# Mutations in a minibinder against a Clostridiales heavy metal transporter

The target is a heavy metal transporter from a Clostridiales bacterium, possibly a single domain of it.

Target sequence: MKKVIKVNNIDCAVCAKNLENAVAKMDGVKSVSVNFMAGKMILDYDDAATDLFDRIKKTAKSMEPDWEFVGI

Starting binder sequence: SSSSKKEEEEKERKIAKLYELLQKMKDAIKEGKSSDKLDELMQKLVKFLEKLDKRPDKFSPEDLEYQYEQFTKNFREDMS

A model of the two together, with the target as the first chain:
Amino acid sequence: MKKVIKVNNIDCAVCAKNLENAVAKMDGVKSVSVNFMAGKMILDYDDAATDLFDRIKKTAKSMEPDWEFVGI
Amino acid sequence: SSSSKKEEEEKERKIAKLYELLQKMKDAIKEGKSSDKLDELMQKLVKFLEKLDKRPDKFSPEDLEYQYEQFTKNFREDMS
């Protein structure tokens, strides 16, 4: 399952890379890419993965509380 | 605590590189090379530097080097 997720307020490329690495390790994630300039996360994931988007948002909030994930 | 004077000095050099990059972006705008992407990139760098000033302990010298590399990559691609 592939989804392009808009992320508002990305201003830290190192934070984006750290989130990318953390999300890549999550159960149900096949691949992930966070584009610093475009402000987008491209996520390939197992549709059966439970609470994946909540896990992503929780992890991101611990890193950068100002980042906003649109549509998830 | 594992921080050292060498690490802080290296961090200060990386910070100086980021401010130098900001100045290069300002100079490019003065030369009439402004674009929507350059303006957005400069705003992101300003916001990052504000975060860095508030929380200098959040970022290692390696983190700052990675941030510099990402800004320079996007700046060069926008200018080409």

All structures here are predicted, and every binding outcome is computed from their interfaces rather than measured.

## Trial 1: Leu41Gly + Phe59Lys

Leu41Gly + Phe59Lys ranks lower than the starting design, which remains the reference (the best design so far). Binder Leu41, in helix 2, lies against target Met37, while Phe59, in a binder loop, covers target Cys12 and Val14. The variant cannot be placed reliably on the target. Both mutations probably weaken hydrophobic packing, and glycine may also loosen the helix.

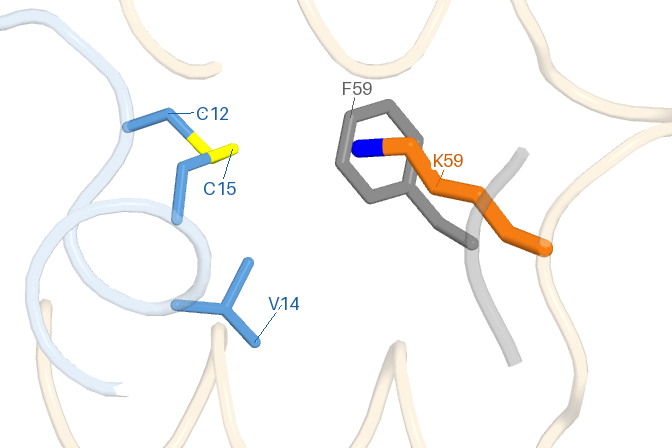
Phe59Lys overlaid on the reference pose near target Cys12, Val14 and Cys15, with the old side chain gray, the new one orange and target residues blue. Only one of the repeated predictions is pictured each time, with dashes for its possible hydrogen bonds; only those that persist from model to model count as bonds in the text.

## Trial 2: Lys37Phe + Asp53Glu + Gln67Ile + Asn74His

With Lys37Phe + Asp53Glu + Gln67Ile + Asn74His, predicted binding is weaker. In binder helix 3, Gln67 hydrogen-bonds to the backbone of target Ala13 and Val14, and Asn74 touches target Met37. In helix 2, binder Lys37 only grazes that methionine and Asp53 has no stable contact. Branched isoleucine may fit poorly so near the target backbone, but the variant's pose is uncertain and no single mutation can be blamed.

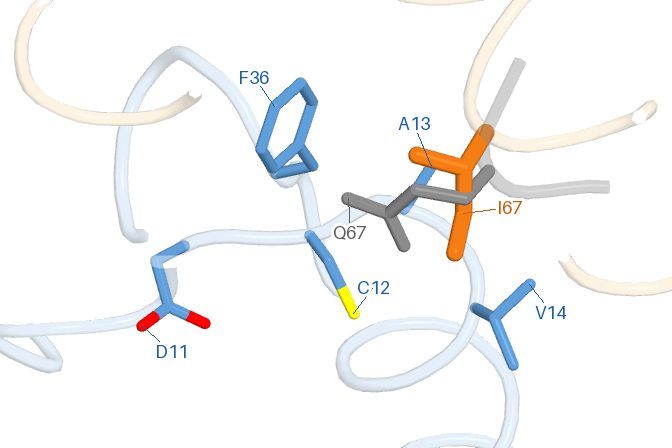
Gln67Ile with target Asp11, Cys12, Ala13, Val14 and Phe36.

## Trial 3: Glu40Arg + Leu41Gln + Tyr66Gln + Phe71Val

Glu40Arg + Leu41Gln + Tyr66Gln + Phe71Val is inferior by the score. In the reference, binder Glu40 and Leu41 meet target Met37. From binder helix 3, Tyr66 spans target Ala13, Val14 and Lys17, and Phe71 rests on target Phe36. No dependable complex emerges, plausibly because replacing a leucine and two aromatic rings removes much of the nonpolar contact surface.

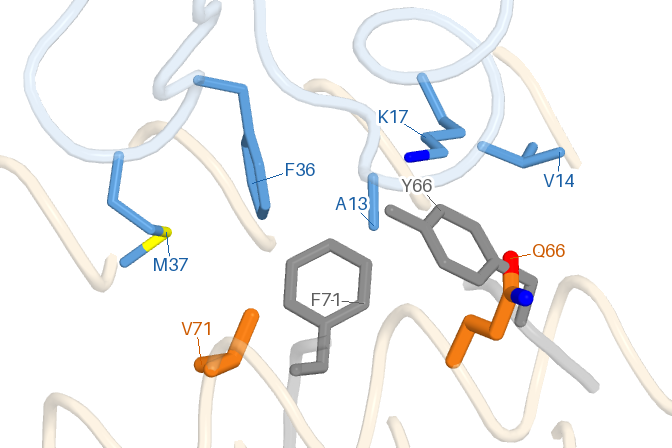
Tyr66Gln + Phe71Val with target Ala13, Val14, Lys17, Phe36 and Met37.

## Trial 4: Lys47Glu + Gln67Asp

Lys47Glu + Gln67Asp is expected to reduce affinity. Binder Lys47, in helix 2, lies against target Asp11, and binder Gln67 sits by target Cys12 and Ala13. The new contacts are unresolved, but both mutations add negative charge near target Asp11, making repulsion a reasonable explanation.

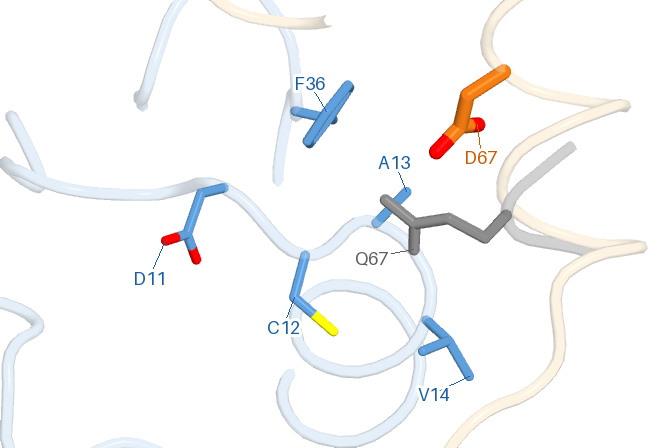
Gln67Asp overlaid on the reference pose near target Asp11, Cys12, Ala13, Val14 and Phe36.

## Trial 5: Gln70His

Gln70His ranks lower, leaving the starting design as the reference. Binder Gln70, in helix 3, contacts target Ala13, and this mutation alone is enough to make the binding mode uncertain. A rigid imidazole ring may be harder to accommodate there than an amide.

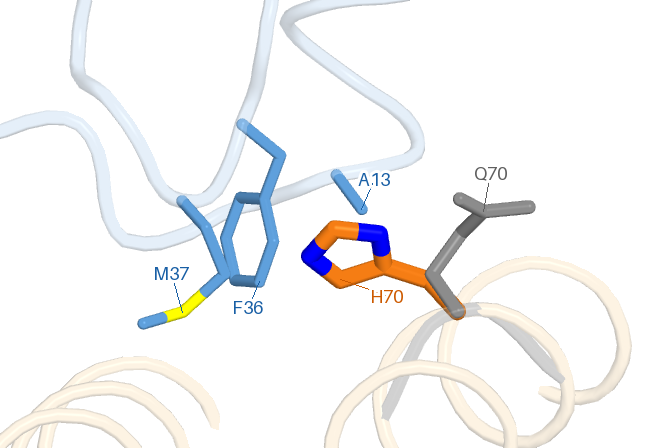
Gln70His overlaid on the reference pose near target Ala13, Phe36 and Met37.

## Trial 6: Tyr19Arg

Tyr19Arg is superior by the score and becomes the reference. Neither side chain at this position in binder helix 1 contacts the target consistently. Elsewhere, binder Gln67 gains packing against target Val14. The effect appears indirect, and the contacts do not show how it arises.

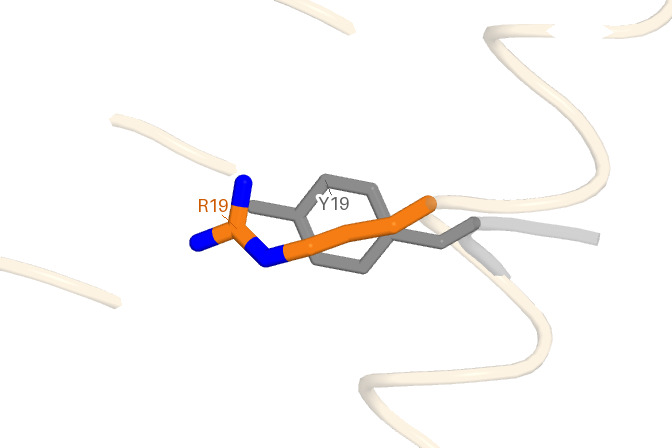
Tyr19Arg, with no target residue close enough to draw.

## Trial 7: Phe48Leu + Lys51Asp + Gln67Asn + Asn74Lys

For Phe48Leu + Lys51Asp + Gln67Asn + Asn74Lys, predicted binding is far weaker. In binder helix 2, Phe48 covers target Cys12 and Lys51 forms salt bridges with target Asp11 and Glu64. Aspartate would turn that attraction into repulsion, while leucine offers less surface than the ring. The other mutations may disturb the contacts of binder Gln67 with the target backbone and of Asn74 with target Met37. These remain inferences, since the variant has no reliable pose.

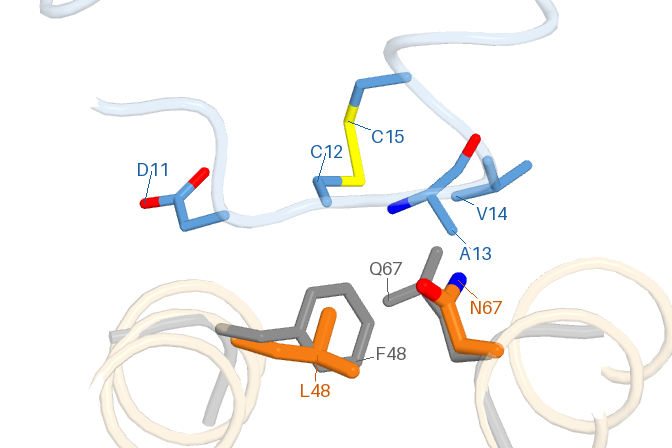
Gln67Asn + Phe48Leu overlaid on the reference pose near target Asp11, Cys12, Ala13, Val14 and Cys15.

## Trial 8: Gln67Leu + Phe71Tyr

Gln67Leu + Phe71Tyr ranks lower than the reference. Leucine retains much of the bulk of binder Gln67 but cannot reproduce its hydrogen bonds to target Ala13 and Val14. Tyrosine adds a hydroxyl to the ring that meets target Phe36. Crowding or a buried, unpaired polar group could be responsible, though the predicted complex is too uncertain to tell.

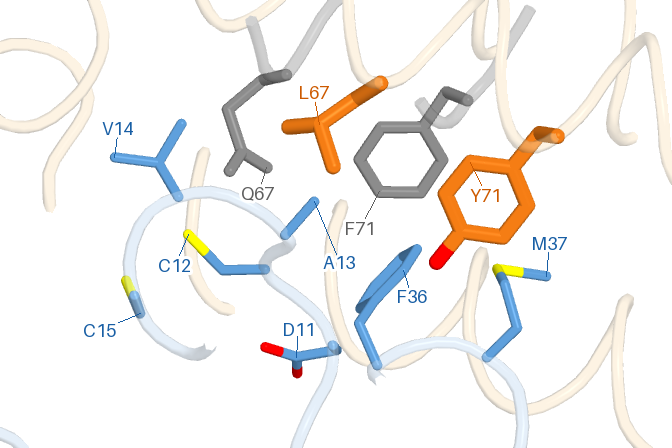
Gln67Leu + Phe71Tyr with target Asp11 through Cys15, Phe36 and Met37.

## Trial 9: Leu18Met + Lys37Phe

Leu18Met + Lys37Phe is expected to enhance affinity, and both mutations are carried forward. Where binder Lys37 only brushes target Met37, phenylalanine packs against it, a typically favorable pairing of ring and thioether. Binder position 18, in helix 1, has no stable contact before or after. Binder Lys51 gains a salt bridge to target Asp66, and binder Gln67 trades packing on target Val14 for a hydrogen bond to the target Asp11 backbone. The new ring is a plausible contributor, but it is not isolated and also occurs in the lower-ranking trial 2.

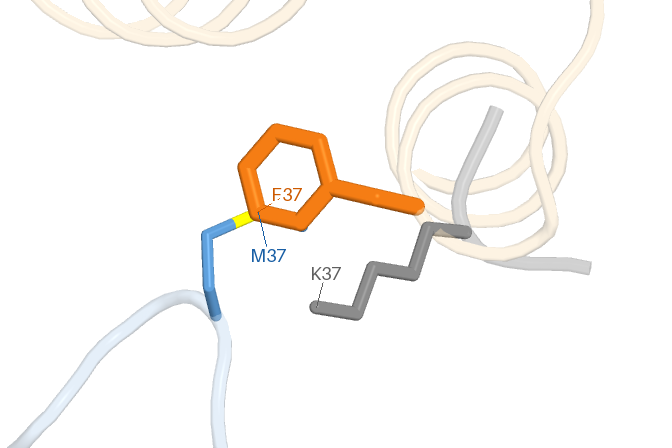
Binder Lys37Phe beside target Met37.

## Trial 10: Glu8Ala + Glu40Leu + Lys47Arg + Asp78Ala

Glu8Ala + Glu40Leu + Lys47Arg + Asp78Ala ranks higher and becomes the reference. Binder Arg47 keeps the packing against target Asp11 and adds a salt bridge, while binder Leu40 gives target Met37 a nonpolar partner in place of an acid. Binder positions 8 and 78, in helices 1 and 3, make no lasting contact, though removing acids may suit this acidic site. Together these changes apparently outweigh some losses: binder Lys51 stops packing on target Asp11, and binder Gln67 loses its hydrogen bond to that residue and its packing on target Ala13.

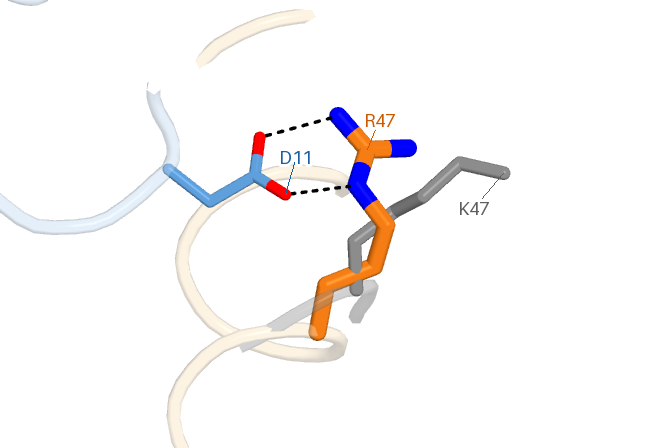
Lys47Arg beside target Asp11.

## Trial 11: Lys24Gln

Lys24Gln leaves predicted binding essentially unchanged and is not retained. Neither lysine nor glutamine at this site in binder helix 1 engages the target steadily, consistent with the neutral result.

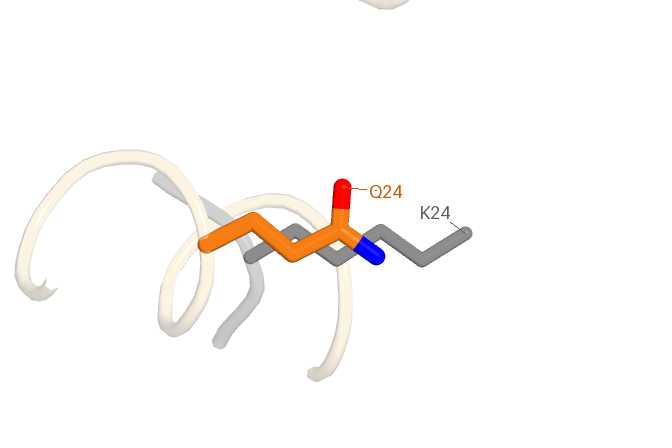
Lys24Gln, with no target residue within drawing range.

## Trial 12: Met42Lys + Gln67Ala + Gln70Asn

With Met42Lys + Gln67Ala + Gln70Asn, predicted binding is stronger, and all three enter the reference. Binder Ala67 gives up glutamine's hydrogen bonds and only skims target Val14. Binder Asn70 preserves the contact with target Ala13, and position 42, in helix 2, stays out of steady contact. Binder Phe48 now also reaches target Val14 and Cys15, and binder Phe71 reaches target Cys12, although the salt bridge from binder Lys51 to target Glu64 is lost.

The Gln67 hydrogen bonds are therefore dispensable. Alanine may let the neighboring rings close in, whereas isoleucine, aspartate, asparagine and leucine would occupy the space without matching glutamine's fit. None of these replacements is tested alone.

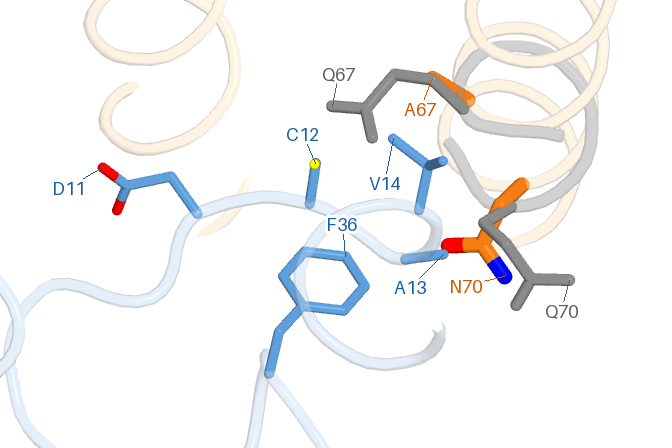
Gln67Ala + Gln70Asn with target Asp11, Cys12, Ala13, Val14 and Phe36.

## Trial 13: Arg47Phe + Arg55Lys + Asp63Asn + Phe71Ser

Arg47Phe + Arg55Lys + Asp63Asn + Phe71Ser is far inferior by the score. It removes both the charge that pairs binder Arg47 with target Asp11 and the ring that covers target Cys12 and Phe36. The milder mutations affect binder Arg55, a loop residue salt-bridged to target Glu64, and binder Asp63, which touches target Val14 from helix 3. The lost charge and ring are the likelier causes, but no trustworthy pose confirms this.

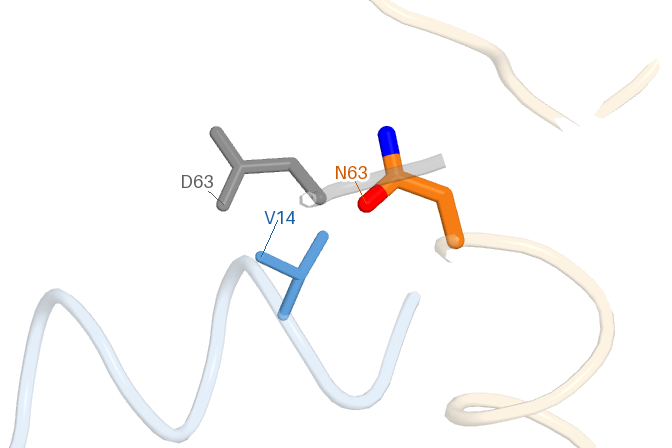
Asp63Asn overlaid on the reference pose beside target Val14.

## Trial 14: Leu41Val + Arg47Asp

Leu41Val + Arg47Asp is expected to reduce affinity sharply. Binder Val41 still contacts target Met37, and binder Asp47 still lies against target Asp11, but that salt bridge gives way to adjacent acids. Binder Lys44 also loses its salt bridge to target Asp11, and binder Phe48 loses contact with target Val14. Charge repulsion probably dominates, in line with trial 4, although the smaller valine may contribute.

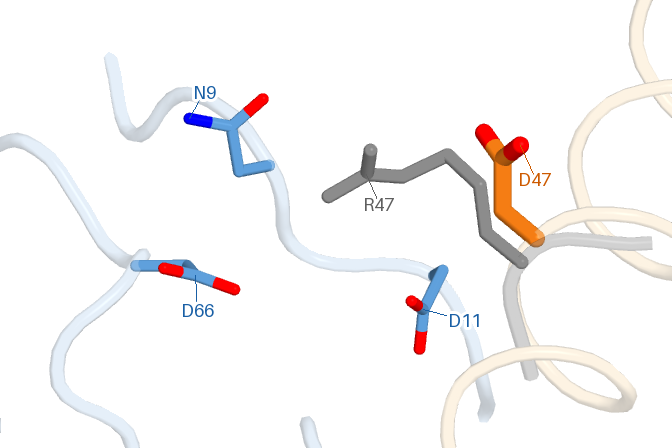
Arg47Asp with target Asn9, Asp11 and Asp66.

## Trial 15: Arg47His + Asp63Val + Phe71Met

Arg47His + Asp63Val + Phe71Met ranks far lower. Histidine is mostly neutral and is unlikely to sustain the salt bridge to target Asp11, while methionine lacks the flat ring that meets target Cys12 and Phe36. Valine could suit target Val14 chemically but is a poor helix former. The variant's placement is unresolved, so these effects cannot be checked.

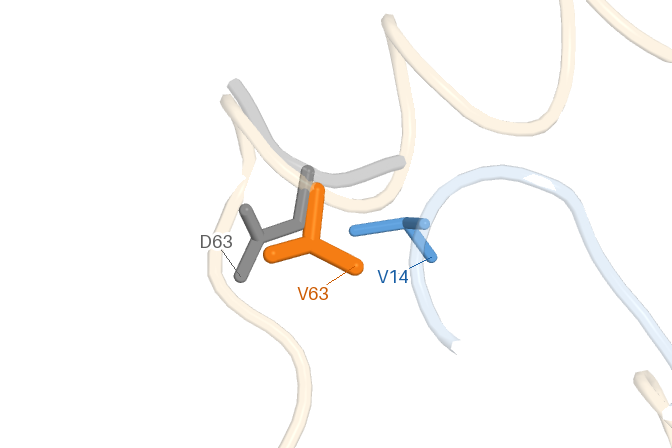
Asp63Val overlaid on the reference pose beside target Val14.

## Trial 16: Leu40Ile + Leu41Phe + Phe59Gln

Leu40Ile + Leu41Phe + Phe59Gln makes predicted binding much weaker. Both binder leucines rest against target Met37, and binder Phe59 against target Val14. No convincing complex is predicted. The replacements at 40 and 41 remain hydrophobic but may fit less well, and glutamine probably deprives target Val14 of a nonpolar partner. As in trial 1, positions 41 and 59 change together, so their effects are inseparable.

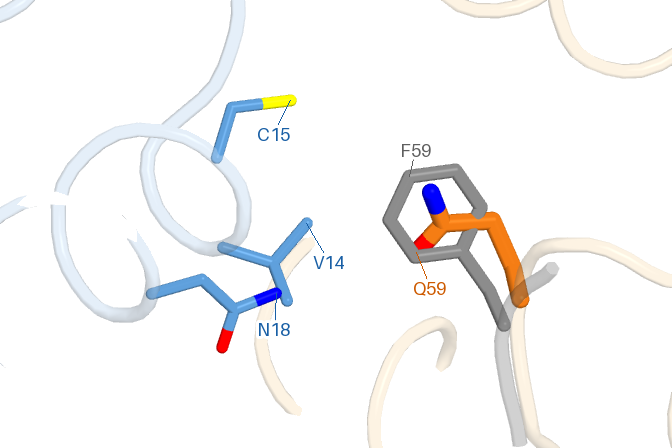
Phe59Gln with target Val14, Cys15 and Asn18.

## Trial 17: Glu9Ala + Pro61Ala + Ser80Asn

Glu9Ala + Pro61Ala + Ser80Asn ranks about level with the reference and is not adopted. These binder positions, in helix 1, helix 3 and the terminal loop, have no persistent target contact in either design. Binder Arg47 gains a hydrogen bond to target Asn9 while binder Phe48 loses its packing on target Val14, changes that may offset each other.

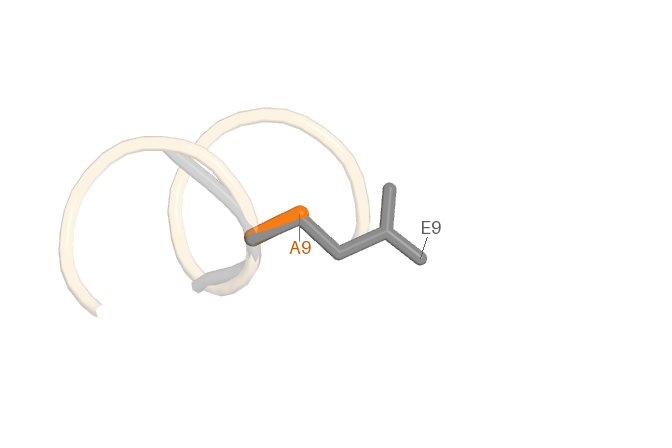
Glu9Ala, with no target residue near enough to show.

## Final design and target preferences

The best design is that of trial 12, which ranks far higher than the start and has a confidently predicted interface. It carries Glu8Ala + Leu18Met + Tyr19Arg + Lys37Phe + Glu40Leu + Met42Lys + Lys47Arg + Gln67Ala + Gln70Asn + Asp78Ala.

Final binder sequence: SSSSKKEAEEKERKIAKMRELLQKMKDAIKEGKSSDFLDLLKQKLVRFLEKLDKRPDKFSPEDLEYAYENFTKNFREAMS

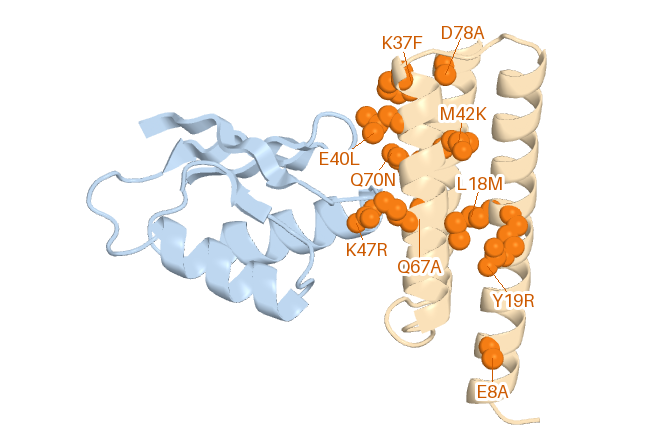
The final complex, with the target pale blue, the binder pale orange and side chains that differ from the start as orange spheres.

The predictions favor positive charge opposite the target's acids. Binder Lys44, Arg47 and Lys51 pair with target Asp11, and binder Arg55 and Lys58 with target Glu64. These lysines also hydrogen-bond to the target backbone.

They also favor hydrophobic cover for the target's nonpolar residues. Binder Phe37, Leu40 and Leu41 surround target Met37, while the rings of binder Phe48, Phe59, Tyr66 and Phe71 together cover target Cys12 through Cys15 and Phe36. Among these rings, the preferred combination has a small alanine at binder position 67 and an amide at 70, with binder Asp63 retained against target Val14. Away from the interface, arginine is favored over tyrosine at binder position 19, for unclear reasons.

On the binder, the predictions disfavor acids at 47 or 51, loss of the positive charge at 47, histidine at 70, and isoleucine, leucine, aspartate or asparagine at 67. Variants that replace Leu41 or any of the rings at 48, 59, 66 and 71 also rank lower. Apart from Gln70His, these cautions rest on combined mutations and are less certain for any single position.